Designing a minibinder for a Clostridium PTS sugar transporter subunit IIA

The target, PTS sugar transporter subunit IIA or possibly one domain of it: MSSNLLTERSDLFDIIEVNDTKYKNWEEVIDYLQAVFVSNGYATKDYFQYIKTDLIENEFYMLIVPGLVLLHSSPAHGAIKNAFHFMKLSNPITFGDHINNPVHVCITFSAISSDNHIQSIQKIAYMLMNKNFVNEIKKADSLEKIKEIIKNNEDKY

The starting binder, 88 residues long: MSDKEILEKIFEFSEEELEELGDLLQERIDEVFEDDDDDDDEEKAVRQGMRVFRKIFRKNGVSEAKDFLAAHLYQILPYLDGIMEQLQ

Computed backbone of the complex, before any changes:
């Protein structure tokens, strides 16, 4: 049984969590994220079905740096609210056949307009200019430390 | 040009400028990997990224292609030397 009893937040991320579940595959990770986004009113179930389809059809391009996947879809695909979610996977997961596997970090966002979508991408890209970011998250031994790392990188530009 | 300035410039490109960037990136990638076998993991990943970029550009349009390049800025920076200046 997997649970995350504690979450945090930052200026950028509405939810920061550590997930200790041993998922069988990446689809189960997406199903978890769907439940989180739907239950919080951030996006519809269809939003995450579009994400799954896009991952498969476009060769898992969302694995944008070693160990990290950036999950998102078009505002038209069921985004309800602008939201950012950060999840460390204590048990990393393979997302298809991609050099950036295995995934230790999932960043997921929804954006309700094209402008918000562009701004969301920019914020993540700036944060990931710290090339050691994922390694720092991997080594963090507490949610508080993860939040500290995120805060140090989320307002860099 | 700083990494931040490159990112901002990508979002300012016209459709024509973005297409030219893609062409120049492809030429640079072909030049860098001219003598390599297809077994190089870095080469395979970069060529995969370019295939996806072009597919997105063709099917979804310039805005989504810009989002793709911006999200993958870390991976394309090594191939951008001199290219951004050519597009000015």
């Amino acid at each position: 049984m997997s649970s995350n009893l504690l979450t945090e937040r930052s200026d950028l991320f509405d939810i920061i969590e550590v997930n200790d579940t041993k998922y069988k595959n990446w689809e189960e990770v997406i199903d978890y994220l769907q439940a989180v986004f739907v239950s919080n009113g951030y996006a519809t179930k269809d939003y995450f079905q579009y994400i799954k389809t896009d991952l498969i059809e476009n060769e898992f391009y969302m694995l944008i740096v070693p160990g990290l996947v950036l999950l998102h879809s078009s505002p038209a695909h069921g985004a309800i609210k602008n939201a950012f979610h950060f999840m460390k996977l204590s048990n990393p997961i393979t997302f298809g056949d991609h050099i950036n596997n295995p995934v230790h970090v999932c960043i997921t966002f929804s954006a309700i307009s094209s402008d918000n979508h562009i701004q969301s991408i920019q914020k993540i890209a700036y944060m990931l200019m710290n090339k050691n970011f994922v390694n720092e998250i991997k080594k963090a031994d507490s949610l508080e430390k993860i939040k500290e790392i995120i805060k140090n990188n989320e307002d860099k530009y | 040009m700083s990494d931040k300035e490159i990112l901002e410039k990508i979002f300012e490109f016209s459709e024509e400028e973005l297409e030219e960037l893609g062409d120049l990136l492809q030429e640079r990638i072909d030049e860098v990997f001219e003598d390599d076998d297809d077994d190089d993991d870095e080469e395979k990943a970069v060529r995969q990224g370019m295939r996806v970029f072009r597919k997105i550009f063709r099917k979804n349009g310039v805005s989504e292609a810009k989002d793709f390049l911006a999200a993958h800025l870390y991976q394309i920076l090594p191939y951008l030397d001199g290219i951004m200046e050519q597009l000015q």

The site combines helices and loops. Binder helix 1 lies against the target's helical I118, Q122, A125, Y126 and M129. Helix 3 meets target E57, N58, E59, Y61 and I99, while helix 4 reaches target Y61, I64, V65, H117, I121 and K131. All structures and binding effects here are computed, and none is measured. Each trial makes a substitution in the parent sequence, the best binder so far.

1. What does H72L do in helix 4? It is predicted to weaken binding. The binder's histidine packs against target Y61 and I64 and hydrogen-bonds to the Y61 backbone. Leucine cannot make that bond, but its placement is too uncertain to establish the cause.

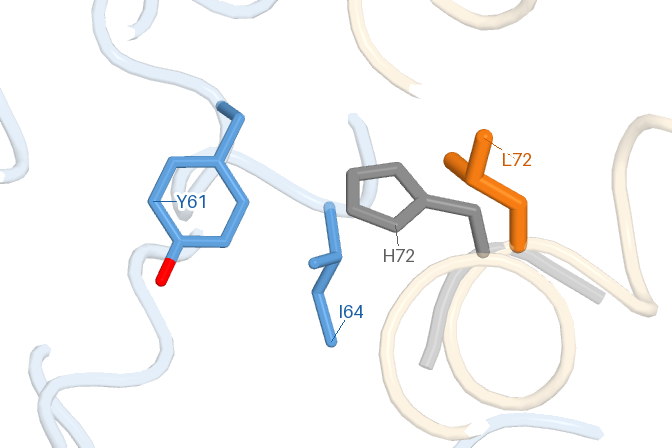
H72L near target Y61 and I64, with the old side chain gray, the new one orange and target residues blue. Dashes in these pictures mark polar contacts in a single prediction; the text goes by what most predictions agree on, which may be fewer bonds.

2. Does reversing a charge in helix 3 with E42K matter? Predicted binding is essentially unchanged. Glutamate and lysine both just graze target I99, so this position seems too peripheral for its charge to count.

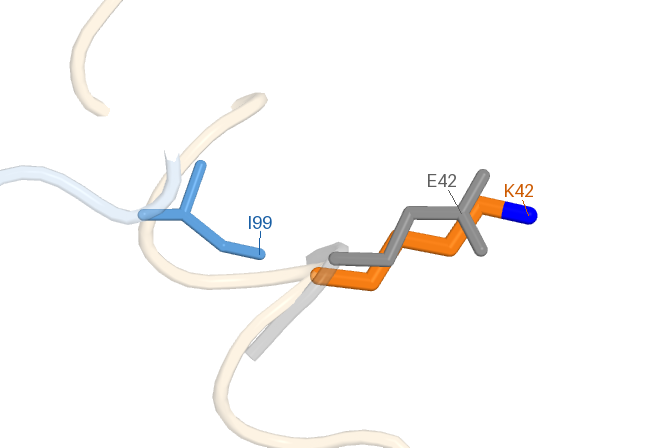
E42K beside target I99.

3. How does H72V fare? It is expected to give a weaker binder. Valine keeps the contact with target I64 but loses both the packing and the hydrogen bond at Y61. A short, nonpolar side chain apparently covers only part of histidine's role.

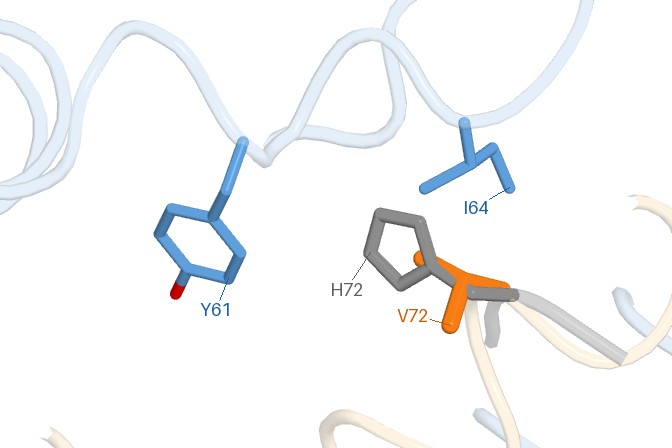
H72V with target Y61 and I64.

4. What follows from Q75L in helix 4? The change is computed to be about neutral. Glutamine brushes target I64 and N100, whereas leucine rests against Y61. An added hydrophobic contact need not bring a gain.

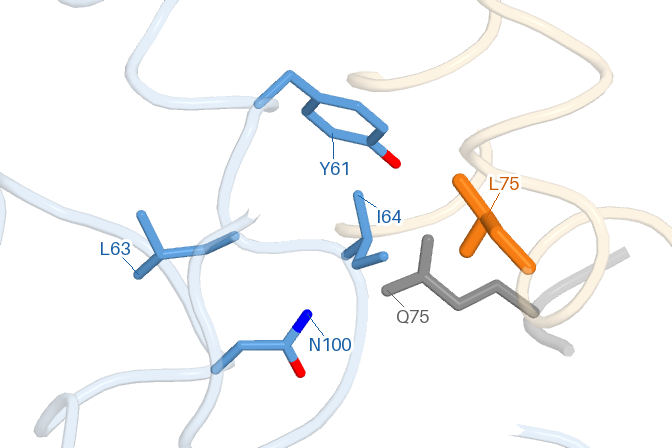
Q75L among target Y61, L63, I64 and N100.

5. What if E64D shortens an acidic side chain in helix 4? Predicted binding stays about level. Glutamate only skims target S74 and aspartate makes no lasting contact, so there is probably little to lose.

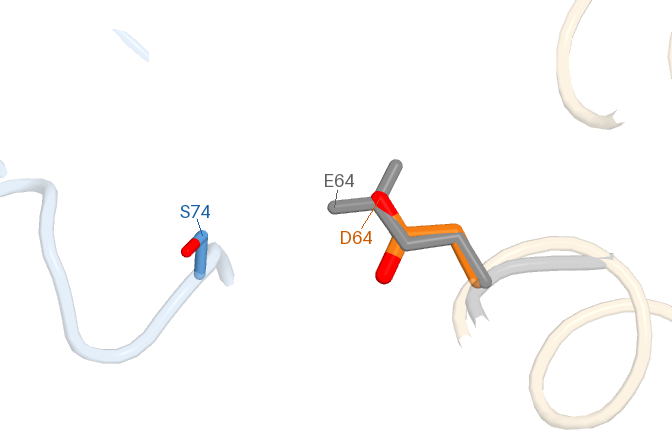
E64D near target S74.

6. What happens with A71L, also in helix 4? Predicted binding is improved, and A71L enters the parent sequence. Alanine scarcely reaches target I64, L70 and I121; leucine packs against these and A125, apparently filling a hydrophobic hollow. Binder L7, F11 and I56 gain contacts with target Y157, I121 and Y61, respectively, although binder H72 loses its hold on Y61.

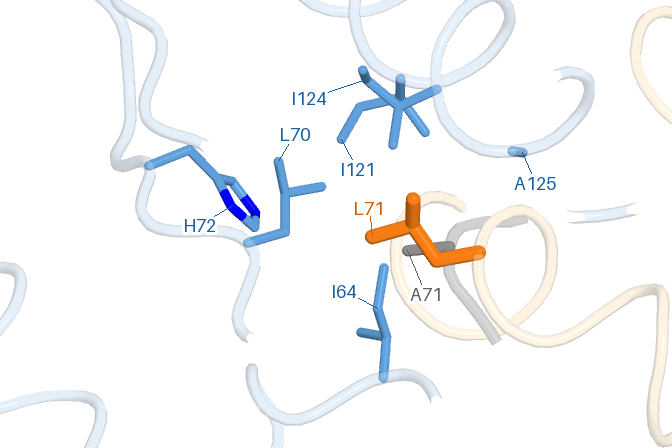
A71L with target I64, L70, I121 and A125.

7. How does K4I affect helix 1? It is computed to be unfavorable. Lysine lies against target Y157, and isoleucine adds Y126 and M129. However, binder L7 leaves Y157 and binder F11 leaves target I118 and I121. These losses may outweigh the new packing and hydrogen bonds gained elsewhere.

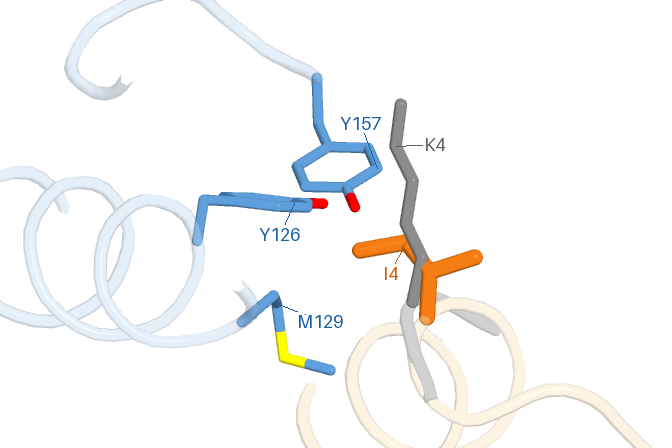
K4I with target Y126, M129 and Y157, the old binder laid onto the new pose.

8. What is the effect of E8R, one turn along? Predicted binding is reduced. Both side chains only graze target Q122 and Y157, so the contacts offer no explanation, though the charge reversal could matter.

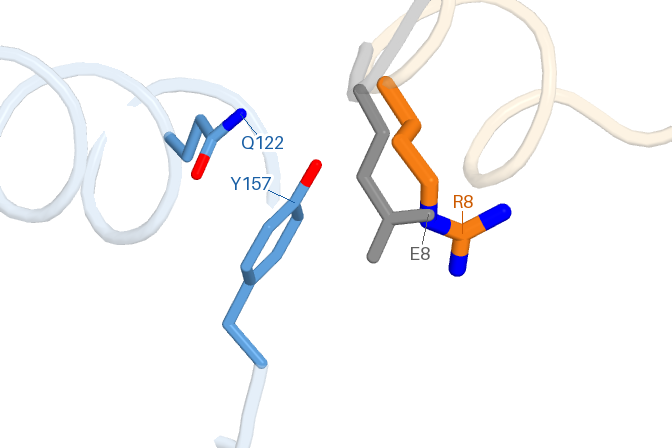
E8R near target Q122 and Y157.

9. What does F11L do in helix 1? It is predicted to weaken binding. Phenylalanine covers target I118, I121 and Q122, while leucine retains only Q122. Binder D67 also loses its hydrogen bond to target H117. A flat ring seems to span this patch better than a branched chain.

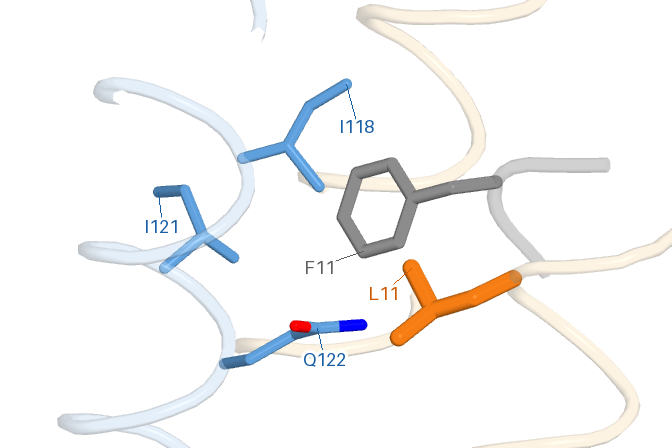
F11L against target I118, I121 and Q122.

10. How does H72Y compare with the parent sequence? It is expected to be a much weaker binder. Histidine here packs on target I64, but tyrosine finds no stable contact, and the bond from binder D67 to target H117 disappears. With leucine and valine also unfavorable, the position probably suits histidine's particular size and polarity.

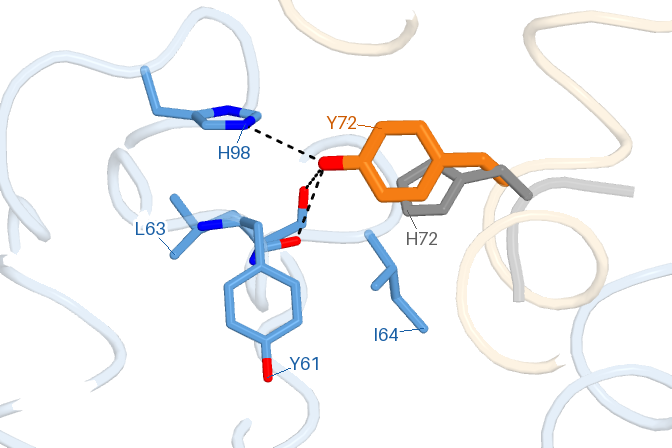
H72Y among target Y61, L63, I64 and H98.

11. Does the isomeric swap L71I make a difference? Predicted binding is sharply reduced. Isoleucine still meets target I64, L70 and I121, but trades A125 for the target's H72. Binder I56 loses target Y61, and binder L7 loses target Y157. Branching nearer the backbone may fit both the hollow and the helix less well.

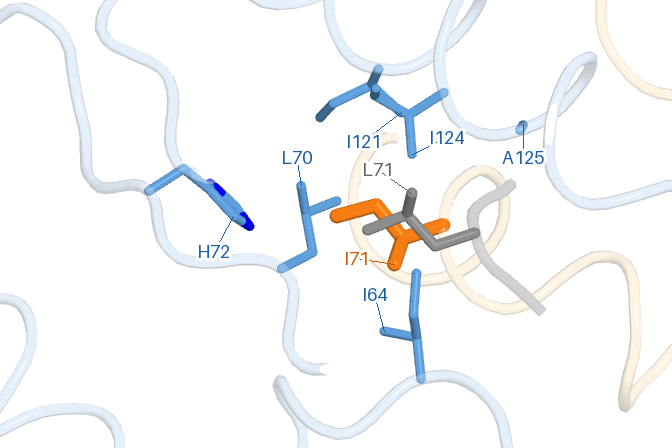
L71I with target I64, L70, H72, I121 and A125.

12. What comes of N60D in helix 3? It is computed to be unfavorable. Asparagine lightly touches target D54 and N58, whereas aspartate keeps no consistent contact. Repulsion from D54 is a plausible cause, and packing on target Y61, I118 and Y157 also loosens elsewhere.

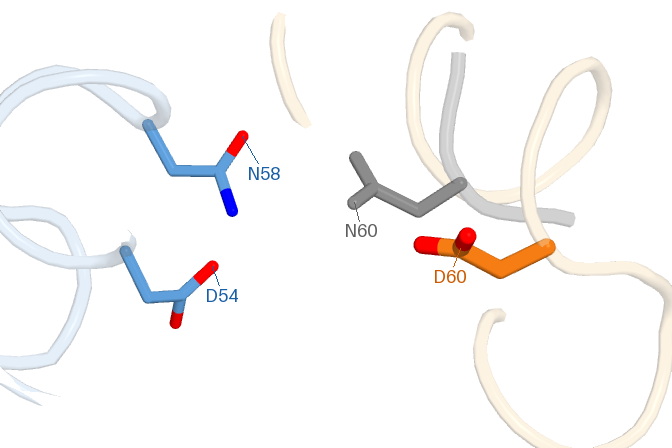
N60D near target D54 and N58.

13. What does F11H bring? It is predicted to strengthen binding and joins A71L in the parent sequence. Phenylalanine packs on target I118, I121 and Q122; histidine keeps I118 and Q122 and adds a hydrogen bond to Q122. Unlike leucine, it preserves a flat ring, and its polarity likely suits a patch that is only partly hydrophobic.

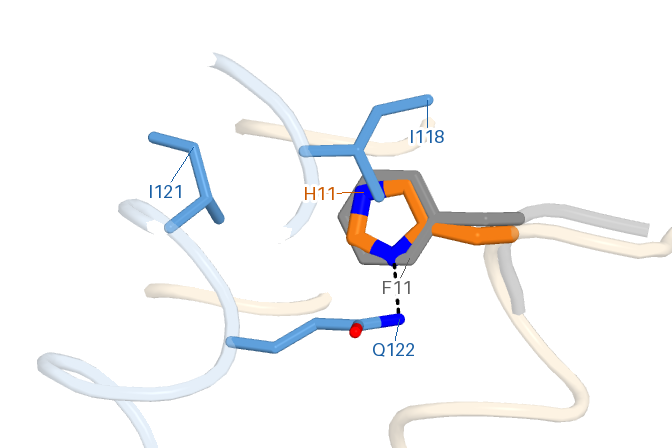
F11H against target I118, I121 and Q122.

14. How does L73Y in helix 4 turn out? It is computed to be strongly unfavorable. Leucine packs against target M129, while tyrosine has no settled partner, and binder L71 loses target A125. The larger, polar-tipped ring may not fit where leucine does.

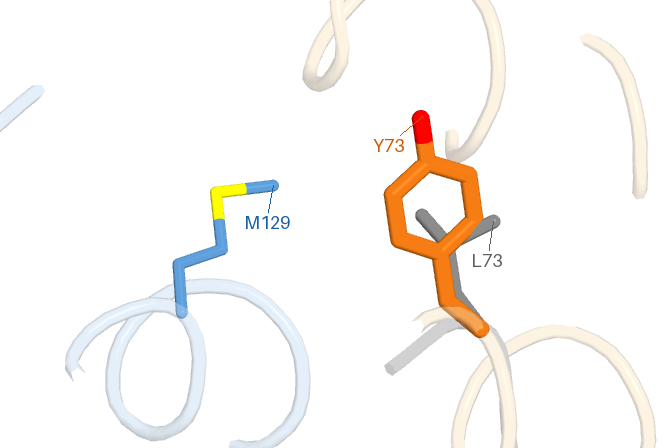
L73Y beside target M129.

15. What happens when G49Y adds a side chain to helix 3? The result is expected to be a weaker binder. Glycine has no persistent contact, and tyrosine hydrogen-bonds to target N100. That gain does not explain the outcome; the bulky ring may crowd the nearby loops.

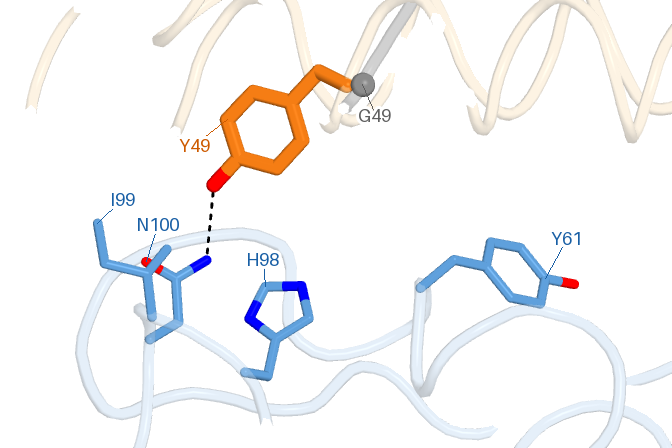
G49Y among target Y61, H98, I99 and N100.

16. What about its neighbor, Q48R? Predicted binding is improved, and Q48R is carried forward. In this parent sequence, glutamine hardly reaches target E59. Arginine packs on E59 and Y61, forms salt bridges with E59 and D97, and hydrogen-bonds to the D97 backbone. Its length and charge appear well matched to these acidic loops. Binder R51 gives up its salt bridge to E59 and binder L71 leaves target A125, but binder H72 regains its bond to the Y61 backbone.

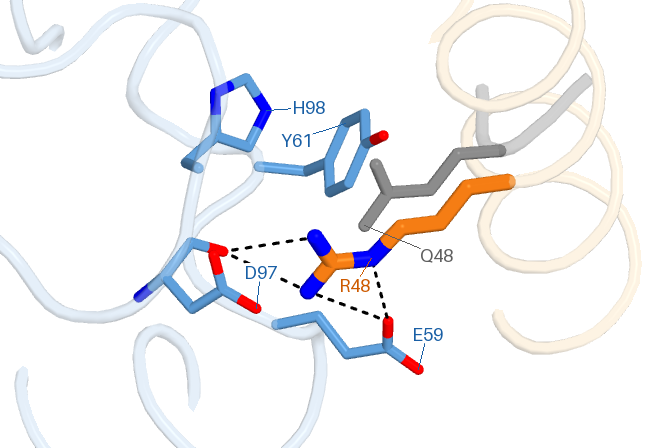
Q48R with target E59, Y61, D97 and H98.

17. How does E8K fare? It is predicted to weaken binding greatly. Glutamate brushes target Q122 and Y157, lysine brushes only Q122, and binder D3 loses target Y126. Such small shifts hardly account for the drop. Together with E8R, it suggests a cost to replacing this negative charge with a positive one.

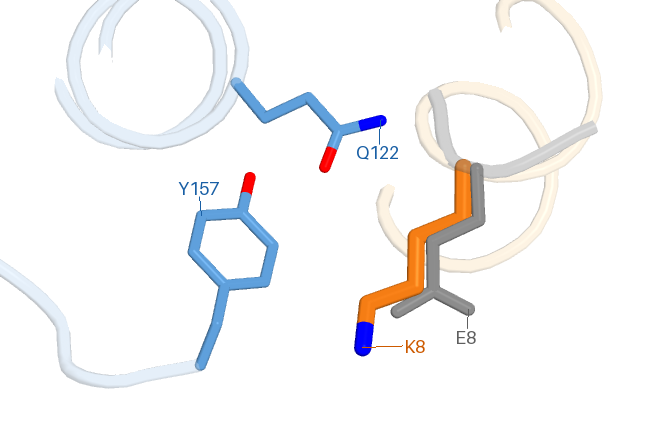
E8K near target Q122 and Y157.

18. What does A45L do in helix 3? Predicted binding is effectively unchanged, so the parent sequence stands. Alanine already packs on target I99. Leucine keeps that contact and adds packing and a backbone hydrogen bond with Y61, yet these bring no evident benefit.

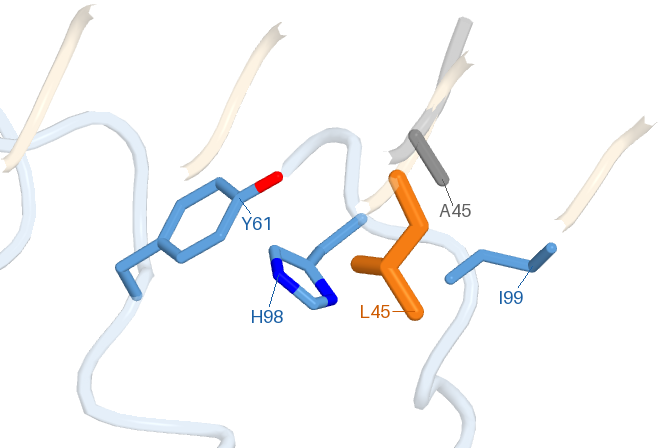
A45L with target Y61, H98 and I99.

The best design carries F11H/Q48R/A71L. It is expected to be a much stronger binder than the start, and its interface is modelled with confidence.

Its sequence: MSDKEILEKIHEFSEEELEELGDLLQERIDEVFEDDDDDDDEEKAVRRGMRVFRKIFRKNGVSEAKDFLALHLYQILPYLDGIMEQLQ

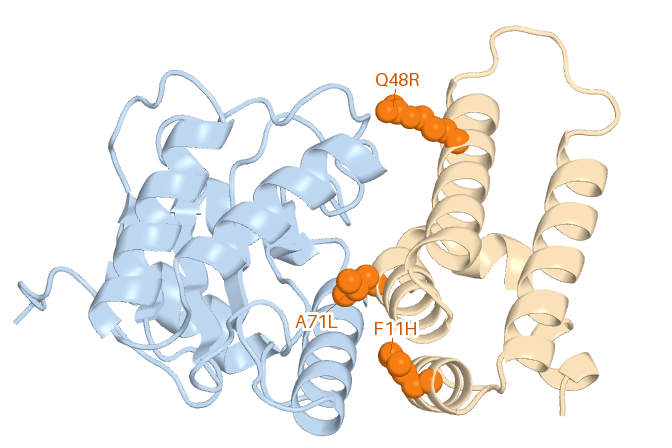
The final complex, with the target pale blue, the binder pale orange and side chains that differ from the start as orange spheres.

The predictions favor leucine at binder position 71, in the hydrophobic hollow of target I64, L70 and I121. They favor a small polar ring at 11, covering target I118 and I121 while hydrogen-bonding to Q122, and arginine at 48, linking target E59 and D97. Histidine is preferred at 72, against target Y61 and I64, and leucine at 73, against M129. Binder D3, K4, L7, V52, K55, D67, F68 and Y74 supply much of the remaining interface, though only K4 among these is varied.

The predictions disfavor tyrosine at binder positions 49, 72 and 73, aliphatic replacements at 11 and 72, isoleucine at 4 and 71, positive charge at 8 and aspartate at 60. The substitutions tried at 42, 45, 64 and 75 make little difference. Overall, this target appears to want side chains matched in shape and polarity to each patch, since extra contacts alone do not reliably improve predicted binding.